# Side-chain swaps in a minibinder against Klebsiella lysozyme

The target is lysozyme from Klebsiella: MSPITPSLSPQGLDFIKRTQGLALAPYRDESGLRVIGYGHVLNDYETFNHFTREIAETLLTVDLVQCQRQLKRNLRVRLNPSQYDALVSLAFSCGPASPELDIVLTHLNHQRFAEALTAWENIRSGHEQRREECARFKATTD

The starting binder is: SEKEEEQEQGEFILPEVKKQVKKNGGKMRDFLIRVFRKFLESQLNEGDEEDLAFIDSQMEKLKA

Backbone model:
């Protein structure tokens, strides 16, 4: 079967919006990074009191395109849409340089899906989100 | 290396970014422009003069 990398589905986008949550004012995430919108990371000199929902949606669009392109460079196994959506959620949450993401991708690329899911579920940041992603990854889609 | 973005049919500048850049001024506009530049830099080979020139061209179109 040919390698096919789908695009993020509308359902996957909705999942990411729900699990990231919307912040119209900056806050610090569990890693100590300043974030706003749907998890957009701000540099120290970027000081804003408030984003509109429209700005947050725009940033999410940009961040997800960037995230998916980087993910597709590193993904060498076929995934169905539900699996891909889940993986985008993980990649977006962890960031492109995440060692935890690298471990999951390594297992996936060697078709060690059970090992990938174990590593995924054991990621300490966002534990409930990791479990929801894994449930989506395991789900069968037609 | 070939262009990273084979799927940019119709519009190189993300329509949503351009809309917001036109709507906003001051610090917010500068921020949105910086976000898009970082996006382009992540998609291209920054050590390549052709890619840098392409980025500059896209930034001018965005600011226009």
């Amino acid at each position: 079967m040919s390698p096919i990398t789908p695009s993020l589905s509308p359902q996957g986008l909705d999942f990411i919006k729900r699990t990231q949550g919307l912040a119209l004012a900056p806050y610090r995430d569990e890693s100590g990074l300043r974030v706003i919108g749907y998890g957009h990371v701000l540099n120290d000199y970027e000081t804003f009191n408030h984003f509109t929902r429209e700005i947050a949606e725009t940033l999410l669009t940009v961040d997800l395109v960037q995230c998916q392109r980087q993910l597709k460079r590193n993904l060498r196994v076929r995934l169905n849409p539900s699996q891909y959506d889940a993986l985008v959620s993980l990649a977006f949450s962890c960031g492109p340089a995440s060692p935890e993401l690298d471990i999951v991708l390594t297992h996936l690329n060697h078709q060690r899906f059970a090992e990938a899911l174990t590593a995924w579920e054991n990621i300490r940041s966002g534990h409930e989100q990791r479990r929801e992603e894994c449930a989506r990854f395991k789900a069968t889609t037609d | 290396s070939e262009k990273e973005e084979e799927q940019e049919q119709g519009e190189f500048i993300l329509p949503e970014v351009k809309k917001q850049v036109k709507k906003n001024g001051g610090k917010m506009r500068d921020f949105l422009i910086r976000v898009f530049r970082k996006f382009l830099e992540s998609q291209l080979n920054e050590g390549d003069e052709e890619d840098l020139a392409f980025i500059d061209s896209q930034m001018e179109k965005l600011k226009a």

All structures and effects on binding described here are computed predictions, not laboratory measurements.

Variant 1. E16L, in the binder's first helix, is strongly favored by the calculation over the start and becomes the reference for comparison. Glu16 only grazes target Thr58 and Thr61, whereas leucine packs against Thr61. Elsewhere, binder Glu6 gains salt bridges to target Arg69 and Arg73, while binder Leu14 leaves target Val62. The gain may come from removing an unpaired charge at the interface.

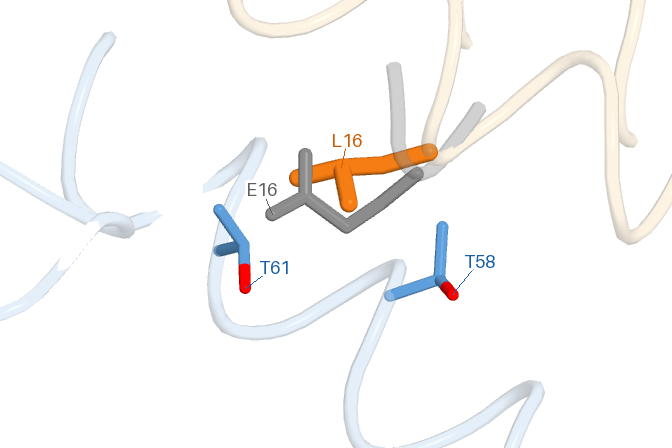
E16L beside target Thr58 and Thr61, with the old side chain gray, the new one orange and target residues blue. Throughout, dashed lines are the polar contacts of just the one model drawn; only those that persist from model to model count as bonds in the text.

Variant 2. E2Y, S42L and N45Q together make no appreciable difference, so the reference stays. Binder position 2 trades salt bridges with target Arg69 and Arg73 for a hydrogen bond and packing with Arg73. Binder Leu42 still touches target Gln66 but lacks serine's hydrogen bond to it, and its backbone bonds to Arg73. Gains and losses may cancel.

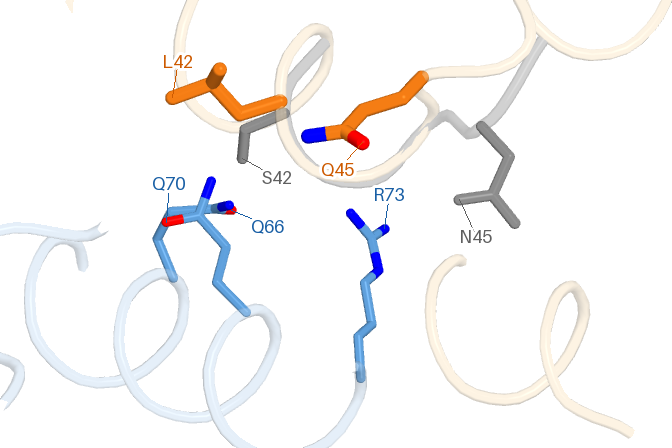
S42L and N45Q near target Gln66, Gln70 and Arg73.

Variant 3. The calculation strongly disfavors M28Y, F31L and F39L, all in the second helix, and they are dropped. In the reference, binder Met28 and Phe31 cover a hydrophobic patch including target Phe48, Phe51, Ile55 and Leu59, while binder Phe39 lies against target Val62, Val65 and Gln66. The variant cannot be placed reliably. Disrupted packing is plausible, but no single swap can be blamed.

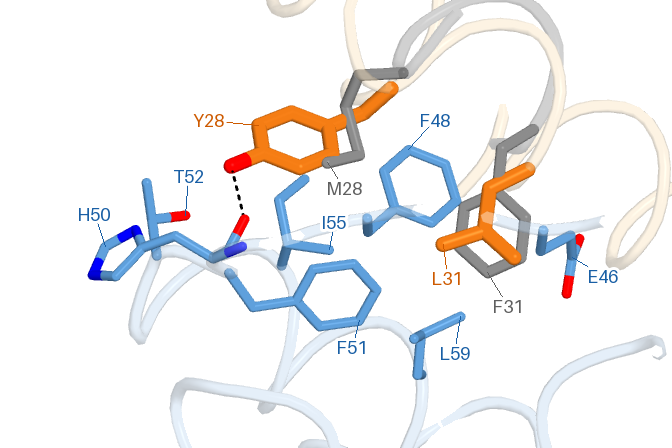
F31L and M28Y with target Phe48, Phe51, Ile55 and Leu59.

Variant 4. V17E is strongly disfavored and is set aside. Binder Val17, in the first helix, only brushes target Thr58 and Val62, yet with glutamate the model finds no dependable arrangement of the complex. Such light contacts do not explain the effect; perhaps the charge is partly buried or disturbs the binder's own fold.

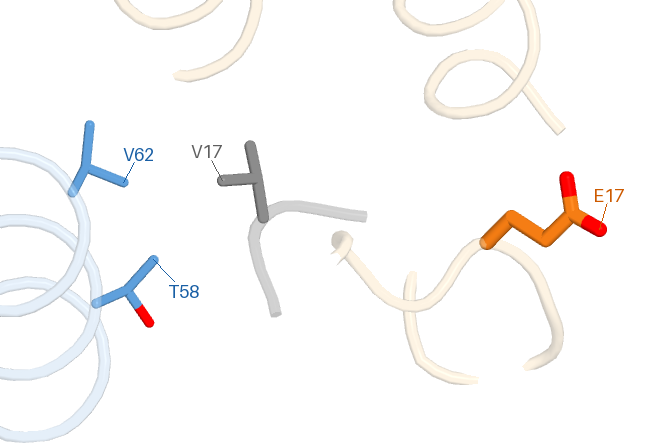
V17E laid onto the reference pose, beside target Thr58 and Val62.

Variant 5. With the loop swap N45D, the calculation has no preference and the reference holds. Binder Asn45 has no lasting target contact, while aspartate forms a salt bridge with target Arg73. Meanwhile, binder Phe12 and Ile13 lose contact with target Ile4 and Thr61, respectively. An added ion pair need not improve a design, possibly because water competes for both charges.

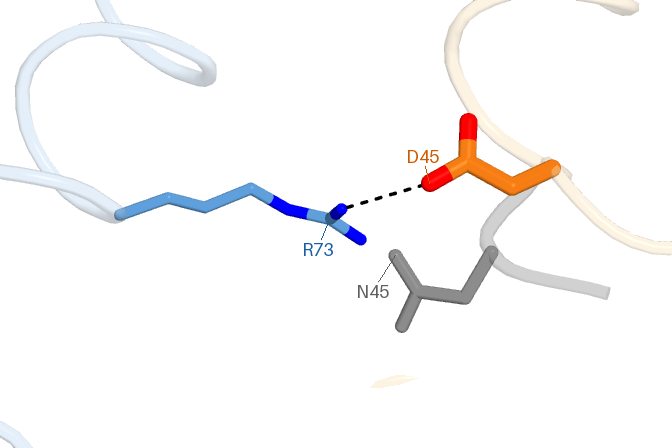
N45D beside target Arg73.

Variant 6. E6Q, M28V and F31W are disfavored as a set and are not kept. Neutral binder Gln6 gives up the salt bridges to target Arg69 and Arg73. The shorter binder Val28 retains target Phe48 but loses Phe51 and Ile55. Binder Trp31 keeps phenylalanine's partners, adds target His40 and hydrogen-bonds to target Glu46, which loses its salt bridge with binder Arg34. The losses seem to outweigh anything the larger ring offers.

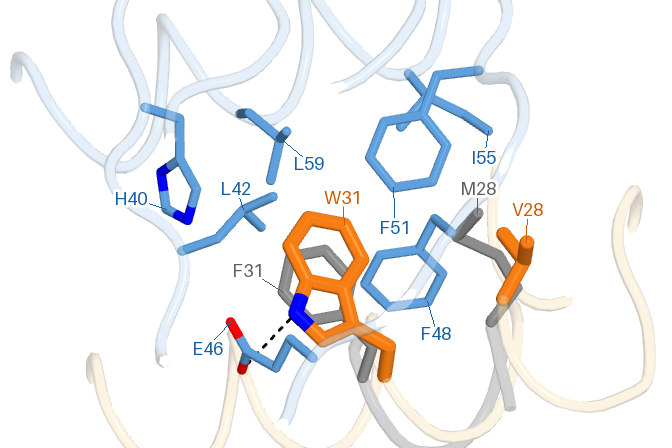
F31W and M28V with target His40, Glu46, Phe48, Phe51 and Ile55.

Variant 7. L16V comes out level with the reference, which keeps leucine. Either side chain rests against target Thr61. This suggests that the earlier gain at binder position 16 owes more to replacing glutamate with something nonpolar than to leucine's particular shape.

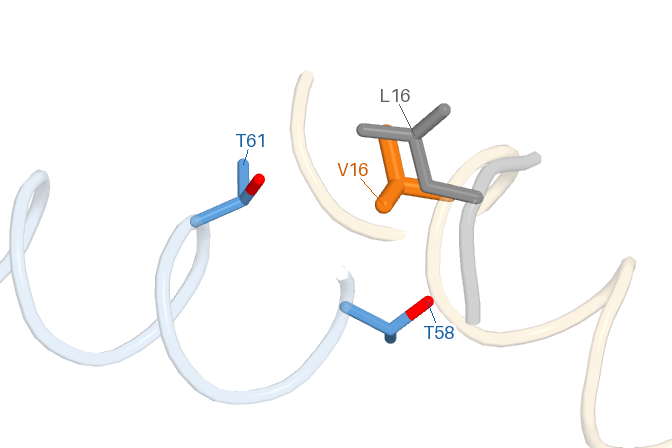
L16V beside target Thr58 and Thr61.

Variant 8. Combining F31V, K38H and N45D is disfavored by the calculation, leaving the reference in place. Binder Val31 still reaches target Glu46 and Phe48 but loses Leu42, Phe51 and Leu59. Binder position 38 makes only glancing contact either way, and binder Asp45 again pairs with target Arg73. Since N45D alone is neutral, the missing ring is the likeliest cause, though it is not isolated.

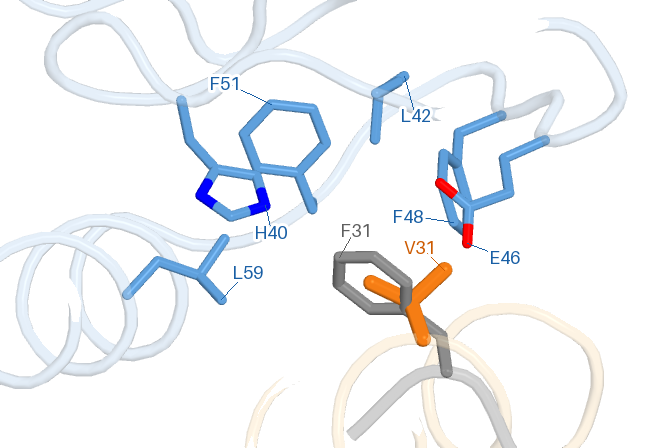
F31V with target Leu42, Glu46, Phe48, Phe51 and Leu59.

Variant 9. The calculation favors E6P, N24S and Q43I, and all three enter the reference. Binder Ile43 packs against target Arg69, which glutamine only skims, and binder Gln9 gains a hydrogen bond to the same arginine. Binder Pro6 also touches it but cannot form glutamate's salt bridges, while binder Ser24 has no steady partner. Arginine's carbon chain may suit isoleucine, although the credit cannot be divided.

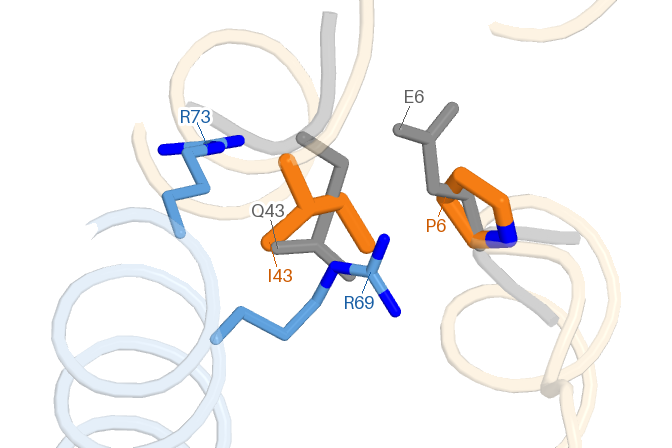
E6P and Q43I near target Arg69 and Arg73.

Variant 10. E4W, F31L and F39Y are strongly disfavored and go no further. Binder Trp4 finds no stable contact. Binder Leu31 keeps target Phe48 and Phe51 but gives up His40, Leu42, Glu46 and Leu59, and binder Tyr39 loses target Gln66. A smaller residue at position 31 again accompanies a poorer result, consistent with a need to fill this patch.

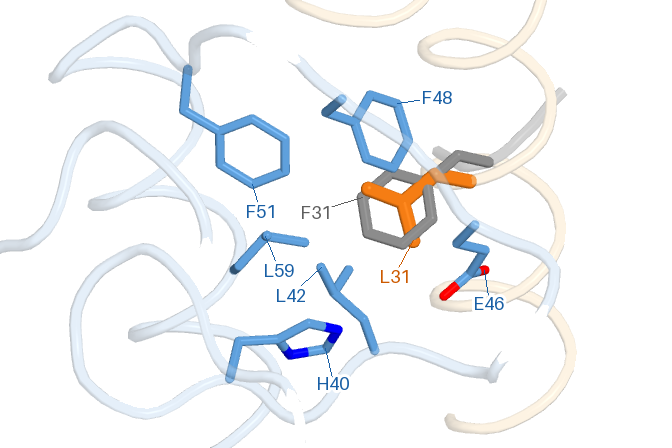
F31L with target His40, Leu42, Glu46, Phe48, Phe51 and Leu59.

Variant 11. P6A, Q9E and S24N are favored by the calculation and make the new reference. Binder Glu9 replaces a hydrogen bond to target Arg69 with a salt bridge, while staying against target Val65. Binder Ala6 and the restored Asn24 touch the target only lightly. Target Arg73 gains a salt bridge from binder Glu2 and a backbone hydrogen bond from binder Ile43. Better charge matching plausibly contributes.

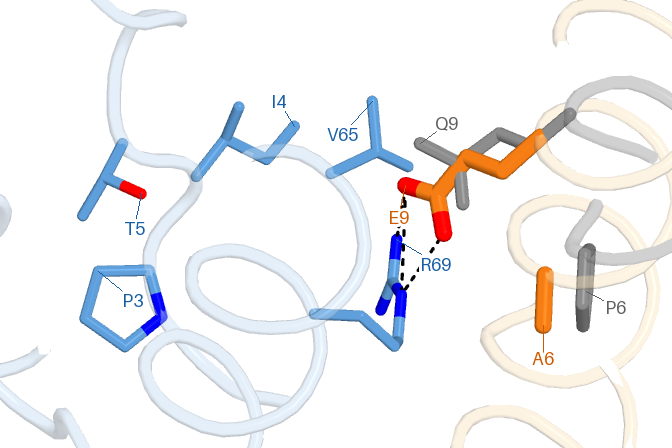
Q9E and P6A near target Ile4, Val65 and Arg69.

Variant 12. E9D is neither favored nor disfavored, so glutamate stays. The shorter aspartate preserves both the packing against target Val65 and the salt bridge with Arg69, suggesting that either acid has enough reach.

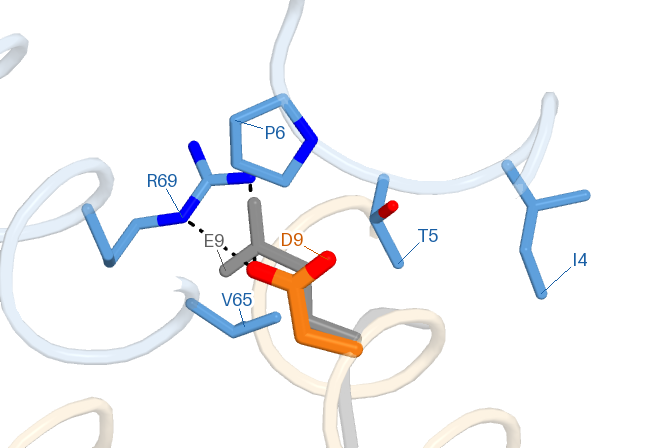
E9D near target Val65 and Arg69.

Variant 13. Together, Q20I, K27W and I43E are strongly disfavored and are discarded. Binder Ile20 keeps glutamine's contacts with target Glu54, Ile55 and Thr58. Binder Trp27 stays against target Phe48 but loses lysine's hydrogen bonds to the side chain and backbone of target Thr47. Binder Glu43 exchanges a backbone hydrogen bond to target Arg73 for a salt bridge. The lost hydrogen bonds may matter, but no swap is tested alone.

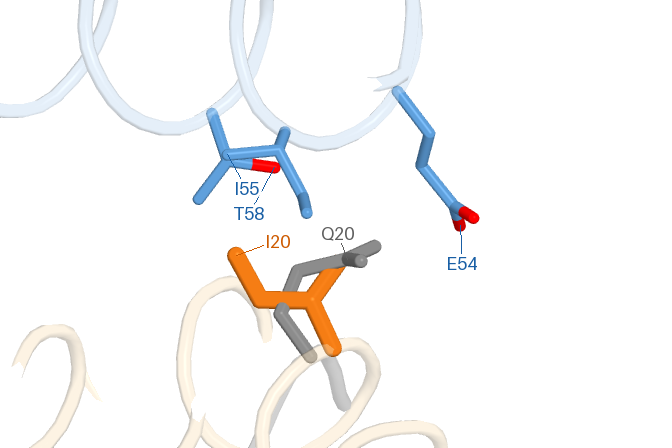
Q20I against target Glu54, Ile55 and Thr58.

Variant 14. The calculation is indifferent to I13V, and isoleucine remains. In the first helix, binder Ile13 spans target Thr61, Val62 and Val65, whereas valine reaches only Val65. The extra packing apparently contributes little.

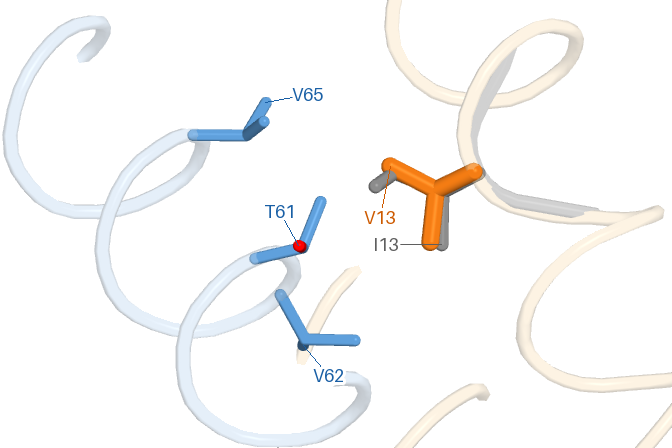
I13V against target Thr61, Val62 and Val65.

Variant 15. G47S leaves the outcome essentially unchanged and is not adopted. Neither glycine nor serine at this binder loop position holds a contact with the target, which probably explains the tolerance.

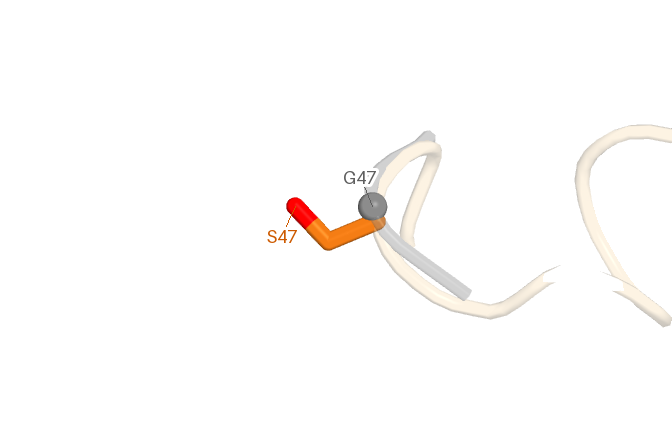
G47S, with no target residue close enough to be drawn.

Variant 16. Q20L, L44F and G47D roughly tie with the reference, which stands. Binder Leu20 keeps the packing against target Glu54, Ile55 and Thr58, and binder loop residues Phe44 and Asp47 have no steady partners. A nonpolar residue thus seems acceptable at position 20, shifting suspicion in variant 13 toward K27W or I43E, although leucine and isoleucine differ in shape.

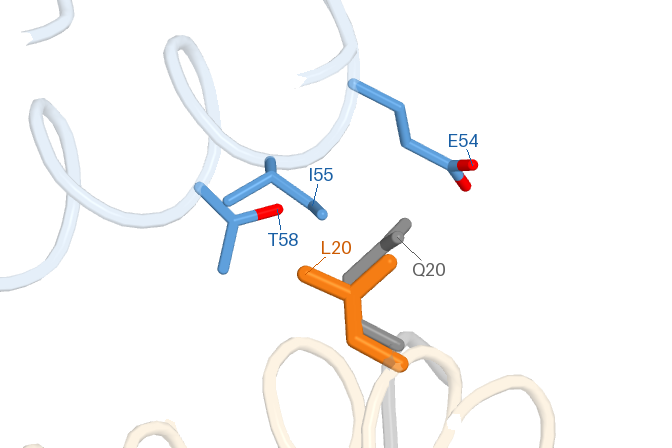
Q20L against target Glu54, Ile55 and Thr58.

Variant 17. For N24M the calculation shows no preference, and asparagine is retained. Methionine extends from the binder loop to pack against target Ile55, which asparagine hardly reaches, but the added contact brings no evident benefit.

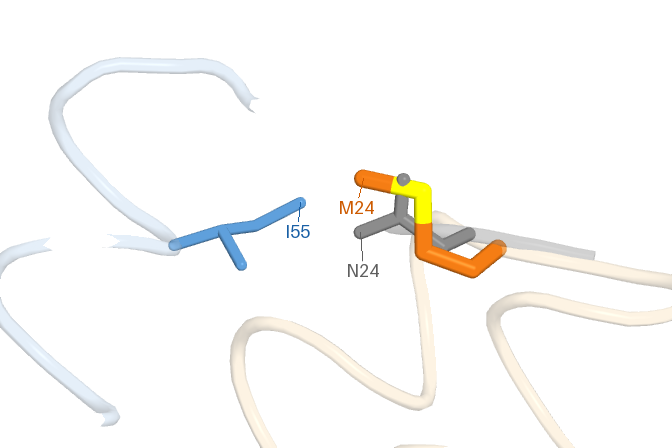
N24M beside target Ile55.

The best design overall is variant 11, which carries E6A, Q9E, E16L and Q43I and is strongly favored over the start: SEKEEAQEEGEFILPLVKKQVKKNGGKMRDFLIRVFRKFLESILNEGDEEDLAFIDSQMEKLKA

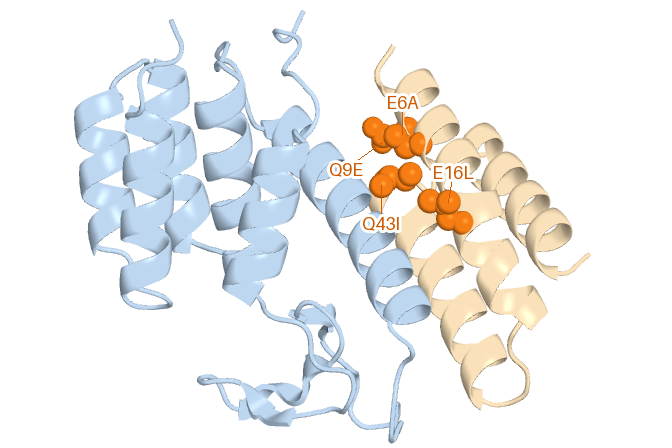
The final complex, with the target pale blue, the binder pale orange and side chains that differ from the start as orange spheres.

The predictions favor a binder whose second helix covers the target's hydrophobic surface. Binder Met28 and Phe31 fill the patch around target Phe48 and Phe51, binder Val35 meets target Leu59, and binder Phe39 covers target Val62 and Val65. Large nonpolar side chains appear to suit positions 28, 31 and 39, although these are only ever changed alongside other residues. At the edge, binder Lys27 hydrogen-bonds to target Thr47, and binder Arg34 pairs with target Glu46.

Near target Arg69 and Arg73, the favored design places acids at binder positions 2, 5 and 9 and isoleucine at 43. The clearest single-swap evidence concerns binder positions 16 and 17: the predictions favor leucine or valine at 16 and valine at 17, and strongly disfavor glutamate at either. They also argue against combinations that shrink binder Phe31 or replace Lys27 and Ile43, and offer little reward for extra contacts from the binder's loops.